Q: What is the target?

A: It is a BrnT family toxin from Desulfomonile tiedjei, possibly a single domain of it.

Q: Here is the target sequence: MRYVLQDAVFTWDANKAETNLREHSVSFEEACEVFFDPLYEMIEDDSVEGEQRWDFIGYSKANRALFVVGAEQEDDAWRIISARELEKKERLRYEEKDDT

And the starting 85-residue minibinder: MSAKERLANRIARAIRKLVLNPDEEKKRELYSELRNLSSDEKHKIRMIARQAYWEYAEGAPIEELAEKAREETLEVFEEAEKAAQ

Predicted starting complex, target first:
Amino acid sequence: MRYVLQDAVFTWDANKAETNLREHSVSFEEACEVFFDPLYEMIEDDSVEGEQRWDFIGYSKANRALFVVGAEQEDDAWRIISARELEKKERLRYEEKDDT
Amino acid sequence: MSAKERLANRIARAIRKLVLNPDEEKKRELYSELRNLSSDEKHKIRMIARQAYWEYAEGAPIEELAEKAREETLEVFEEAEKAAQ
């Protein structure tokens, strides 16, 4: 699957996207929107050898806080591997109170 | 002009810069302006910034978005002030 949002290129496995939507209620199209949250967080994901993955935390246009796993591809494209809504504890940590 | 109005102006300028060219420096500038606000105020203002970015990407004029962000930021301050009474 090849998907373009605001001139950025995203790819994914179509069967994985279908399973993700069924299990997590998050489409990969919505997951791509996190890449355009100007405040997203990007965290190195070392869970798989031989492939550099990244965890993205940010908001979709529908104001859902999402956790998105992606792998960088050539030509600044991203492969979407999985996406889910943040749990409440995760959202609170992401929205942190550093001034306490 | 009040201290809150001056802060709202700075926040709106930071949001404008972030929306026009998002990067880590612009993100840190915004967060610096928010540093002494409550967690609820910070969350609401971050959502203002996100919405402004989406509207900008859809073609809205940046100067209208910056002014809207300023006004909405002042509303956030007013809500916080009422909640403290």

Where do they meet?

A: The site centers on the target's Asp37, Pro38 and Leu39 loop, with Phe36, Tyr59 and Lys61 nearby. The binder covers it mainly with helix 3. All structures and outcomes here are computed, not measured.

Q: Does binding get worse or better with K27L+R46E+E58K?

A: Far worse, the prediction says. Binder Lys27 originally hydrogen-bonds to the backbone of target Tyr40, binder Arg46 rests against target Leu39, and binder Glu58 pairs with target Lys61. The variant cannot be placed reliably. Reversing two charges plausibly introduces repulsion.

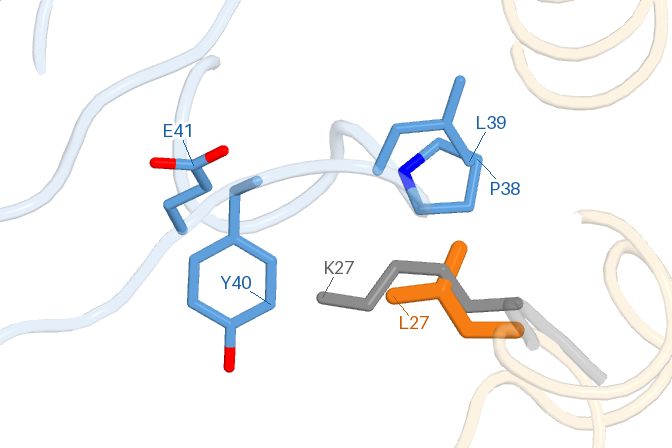
K27L beside target Leu39 and Tyr40, with the old side chain gray, the new orange and target residues blue. Throughout, dashed lines are the polar contacts of just the one model drawn; the text goes by what most predictions agree on, which may be fewer bonds.

Q: Does L30E+L37T+H43Y disrupt association?

A: Yes, severe disruption is predicted, with no dependable arrangement. Binder His43 only grazes target Tyr59 and Glu95, and neither leucine holds a steady contact, so the polar replacements may instead unsettle the binder's fold.

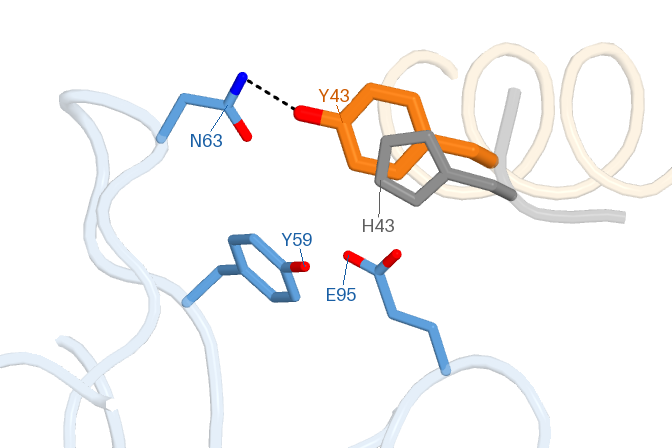
H43Y near target Tyr59 and Glu95.

Q: Would you expect R28M to loosen the hold?

A: No, the predicted hold is about unchanged. Binder position 28, in helix 2, goes from no lasting contact to brushing target Thr100. The starting design remains the incumbent.

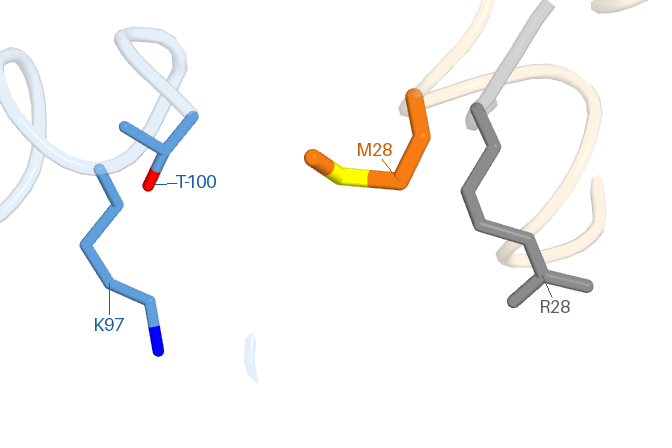
R28M near target Lys97 and Thr100.

Q: Is binding worse or better with Y31L+H43I+R50I?

A: Much worse, as modelled. Binder Ile50 still meets target Asp37 and Tyr59, but loses arginine's salt bridge to Asp37 and hydrogen bond to Tyr94. Binder position 31 trades target Leu39 for Asp98, while binder Ile43 lies against target Glu95. The blame cannot be apportioned.

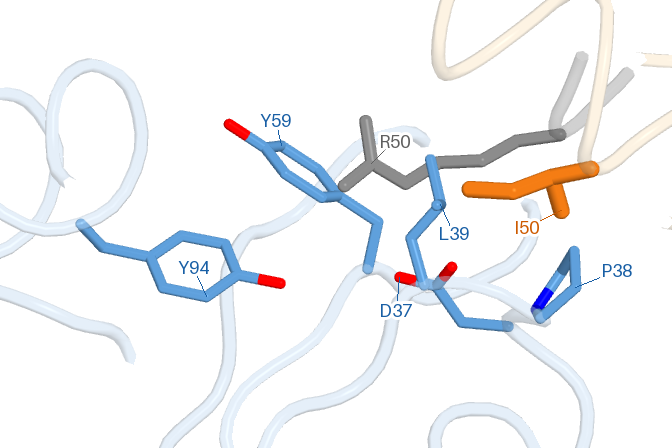
R50I with target Asp37, Tyr59 and Tyr94.

Q: Does R50T+Y53F+E58Q disrupt association?

A: Yes, it is predicted to weaken. Binder Phe53 keeps the contacts with target Phe36 and Pro38, and binder Thr50 hydrogen-bonds to target Asp37. However, the salt bridges to target Asp37 and Lys61 both disappear, a likely cost.

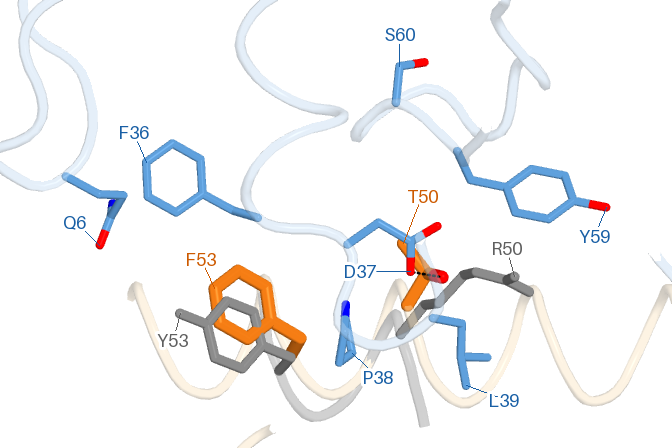
R50T+Y53F with target Phe36, Asp37 and Pro38.

Q: Would R50L+E58D+K82R loosen the hold?

A: No, the computed hold tightens, making this the incumbent. Binder Leu50 sits against target Asp37 and Tyr59 without arginine's polar bonds, while the shorter binder Asp58 preserves the bridge to target Lys61. Binder Leu30 and His43 settle against target Leu39 and Tyr59, respectively. Binder Arg82, in helix 4, has no steady partner.

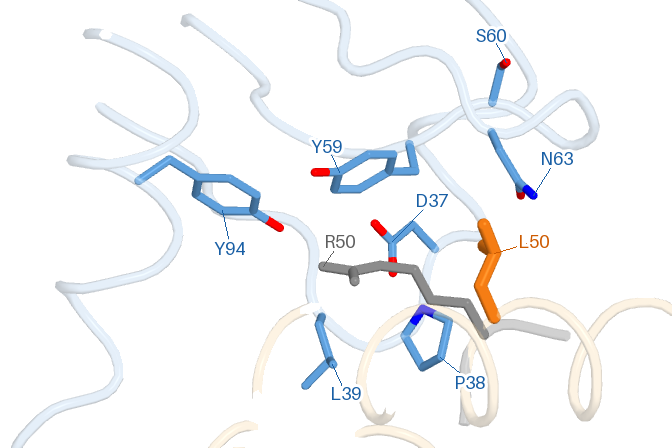
R50L with target Asp37 and Tyr59.

Q: Does binding get worse or better with H43W+L50M+A57V?

A: Far worse, by prediction, with no trustworthy placement. In the incumbent, binder His43 hydrogen-bonds to target Glu95, binder Leu50 meets target Asp37 and Tyr59, and binder Ala57 skims target Gln6. Larger or longer side chains may crowd this face of helix 3.

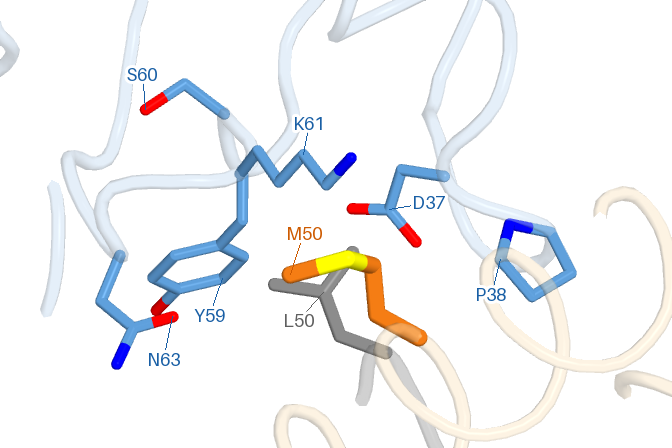
L50M with target Asp37 and Tyr59.

Q: Does L30A disrupt association?

A: No, predicted association is essentially unaffected, and the incumbent stays. Binder positions 30 and 18 withdraw from target Leu39, but binder Tyr31 gains a hydrogen bond to target Glu41, perhaps compensating.

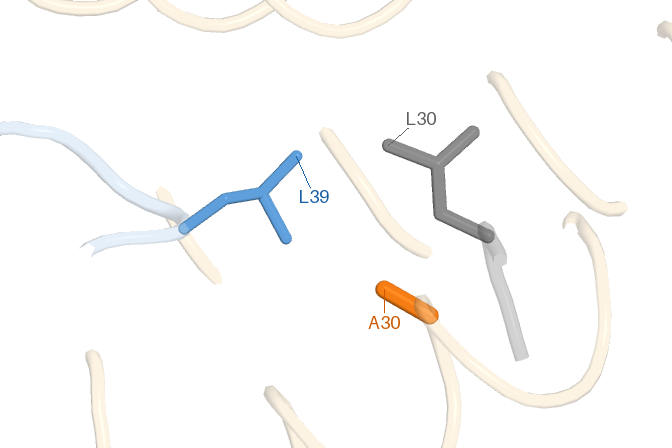
L30A beside target Leu39.

Q: Would you expect L50R to loosen the hold?

A: No, it is predicted to tighten, giving a new incumbent. Binder Arg50 regains its salt bridge with target Asp37, hydrogen bond to Tyr94 and contact with Leu39. Its long stem and charged tip apparently suit this partly greasy, partly acidic patch. The earlier gain therefore probably comes from E58D or K82R, both retained.

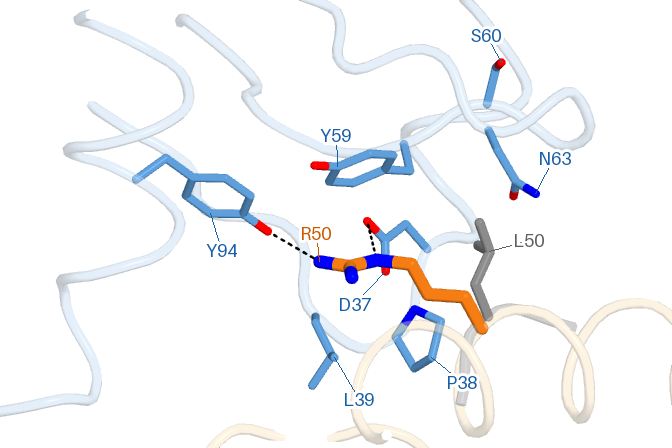
L50R with target Asp37, Leu39 and Tyr94.

Q: Is binding worse or better with L18V+Y31F+Y53D?

A: It is expected to be much worse, and no reliable complex emerges. Binder Leu18, Tyr31 and Tyr53 together cover target Phe36, Pro38 and Leu39. Trimming that cover and putting an acid beside nonpolar rings could both hurt.

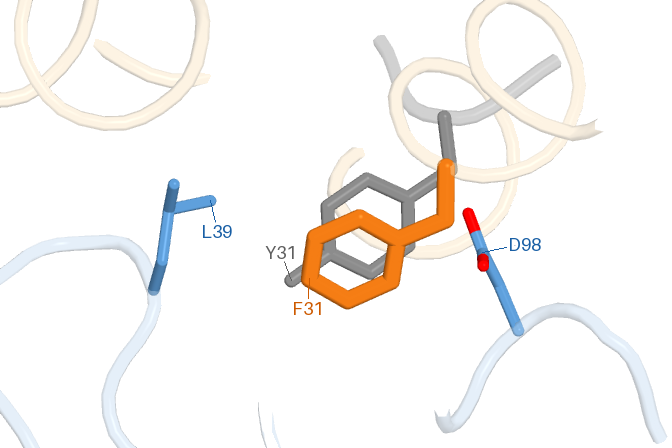
Y31F with target Leu39 and Asp98.

Q: Does L30N+Y53W+A57L disrupt association?

A: Yes, badly in the prediction, leaving the new contacts uncertain. Binder Tyr53 fits against target Phe36 and Pro38, with binder Ala57 near target Gln6, so enlarging both may overfill the space. Binder position 30, at the edge of target Leu39, also turns polar.

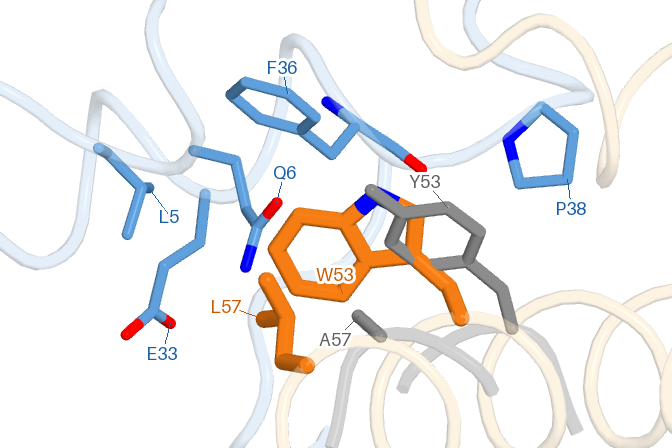
Y53W+A57L with target Gln6, Phe36 and Pro38.

Q: Would H43F+A57V+K68R loosen the hold?

A: Yes, the modelled hold loosens greatly. Binder Phe43 touches target Glu95 without histidine's hydrogen bond, binder Val57 presses closer to target Gln6, and binder Arg68 stays outside the interface. Every enlargement at 57 so far accompanies a loss, but these contacts do not settle the cause.

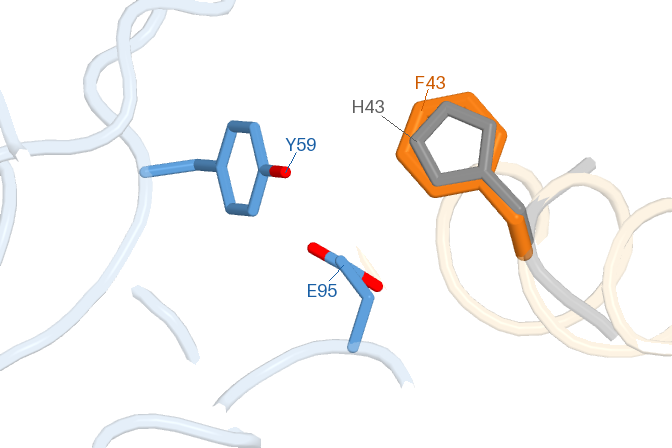
H43F with target Tyr59 and Glu95.

Q: Does binding get worse or better with L18A+R50H+D58M?

A: Far worse, as computed, with no convincing bound arrangement. The changes remove the binder's charged partners for target Asp37 and Lys61 and shrink its cover over Pro38 and Leu39. Any of these could matter.

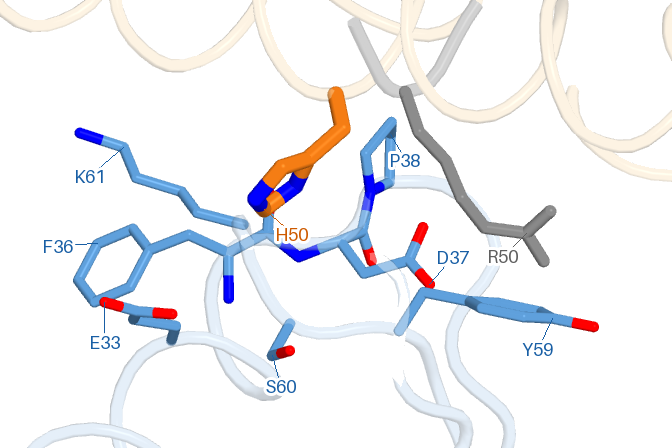
R50H with target Asp37 and Tyr59.

Q: Does L18A+L30V+Y53F disrupt association?

A: Yes, a large loss is predicted, and the binder's placement is unclear. Binder Phe53 keeps its contacts in an earlier variant, and binder Leu30 is peripheral. Suspicion thus falls on shortening binder Leu18, which reaches from helix 1 to target Pro38 and Leu39.

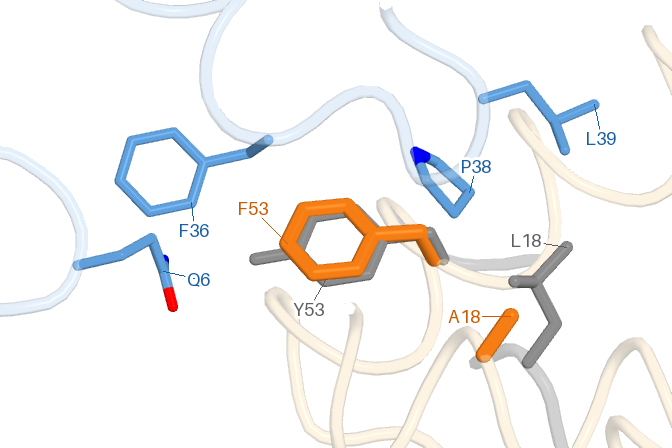
L18A+Y53F with target Phe36, Pro38 and Leu39.

Q: Would you expect N21E+H43F+R46K to loosen the hold?

A: No, the predicted hold tightens, and this becomes the incumbent. Binder Phe43 gives up histidine's hydrogen bond but lies against both target Tyr59 and Glu95. Binder Lys46 keeps target Leu39 and adds a salt bridge to Glu95, possibly replacing the lost polar partner. Binder Glu21, in a loop, makes no lasting contact. No change earns the credit alone.

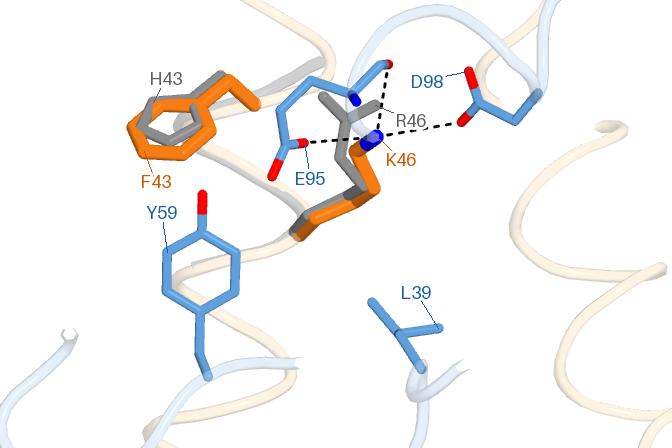
H43F+R46K with target Leu39, Tyr59 and Glu95.

Q: Is binding worse or better with K42E+F43I+Y53N?

A: Much worse, the prediction says. Binder Glu42 brings a like charge near target Asp98, binder Ile43 loses target Tyr59, and binder Asn53 hardly reaches target Phe36 and Pro38. The binder shifts, taking its Leu18 and Pro22 off the target loop. Repulsion and the missing rings may both contribute.

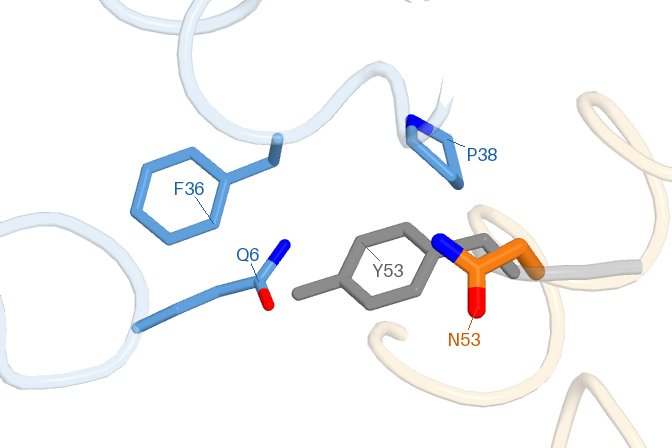
Y53N with target Phe36 and Pro38.

Q: Does P22H+K42V+M47V disrupt association?

A: Yes, modelled association suffers greatly. Binder His22 adds a hydrogen bond to the backbone of target Pro38, and binder Val42 brushes target Asp99. But binder Val47 loses most of methionine's contact with target Tyr59 and Asn63, and binder Phe43 disengages too, suggesting that methionine's reach helps seat helix 3.

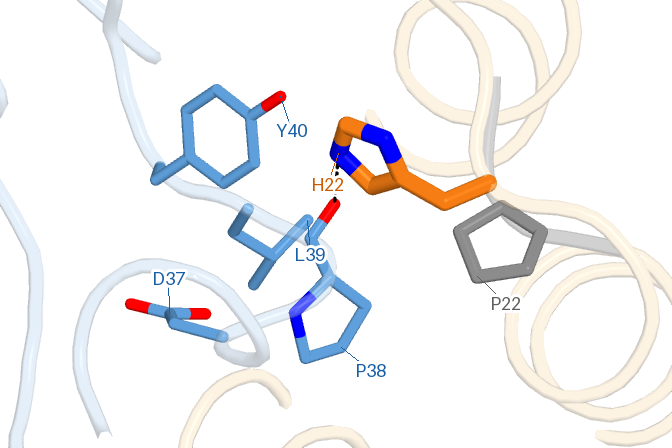
P22H with target Pro38 and Tyr40.

Q: Which design is best overall?

A: The one carrying N21E+H43F+R46K+E58D+K82R, predicted to bind far better than the start: MSAKERLANRIARAIRKLVLEPDEEKKRELYSELRNLSSDEKFKIKMIARQAYWEYADGAPIEELAEKAREETLEVFEEAERAAQ

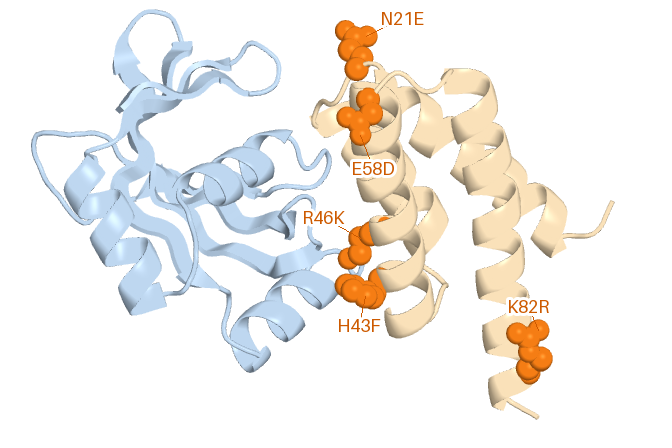
The final complex, with the target pale blue, the binder pale orange and side chains that differ from the start as orange spheres.

Q: What does this target want from a binder?

A: The predictions favor nonpolar cover with matched charges. Binder Arg50, facing target Asp37 and Tyr94, has the clearest support. Evidence from combined changes favors binder Lys46 opposite target Glu95 and a binder acid at 58 opposite target Lys61.

The favored binder also sets aromatic Tyr53 and Trp54 against target Phe36, and uses its Phe43 and long Met47 to cover target Tyr59. Its Leu18, Pro22, Lys27 and Tyr31 surround target Pro38 and Leu39, while its positions 28 and 30 tolerate methionine and alanine, respectively. Though these changes are never isolated, the predictions discourage shrinking binder positions 18 or 47, enlarging 57, losing the ring at 53, or placing acids at 42 or 46.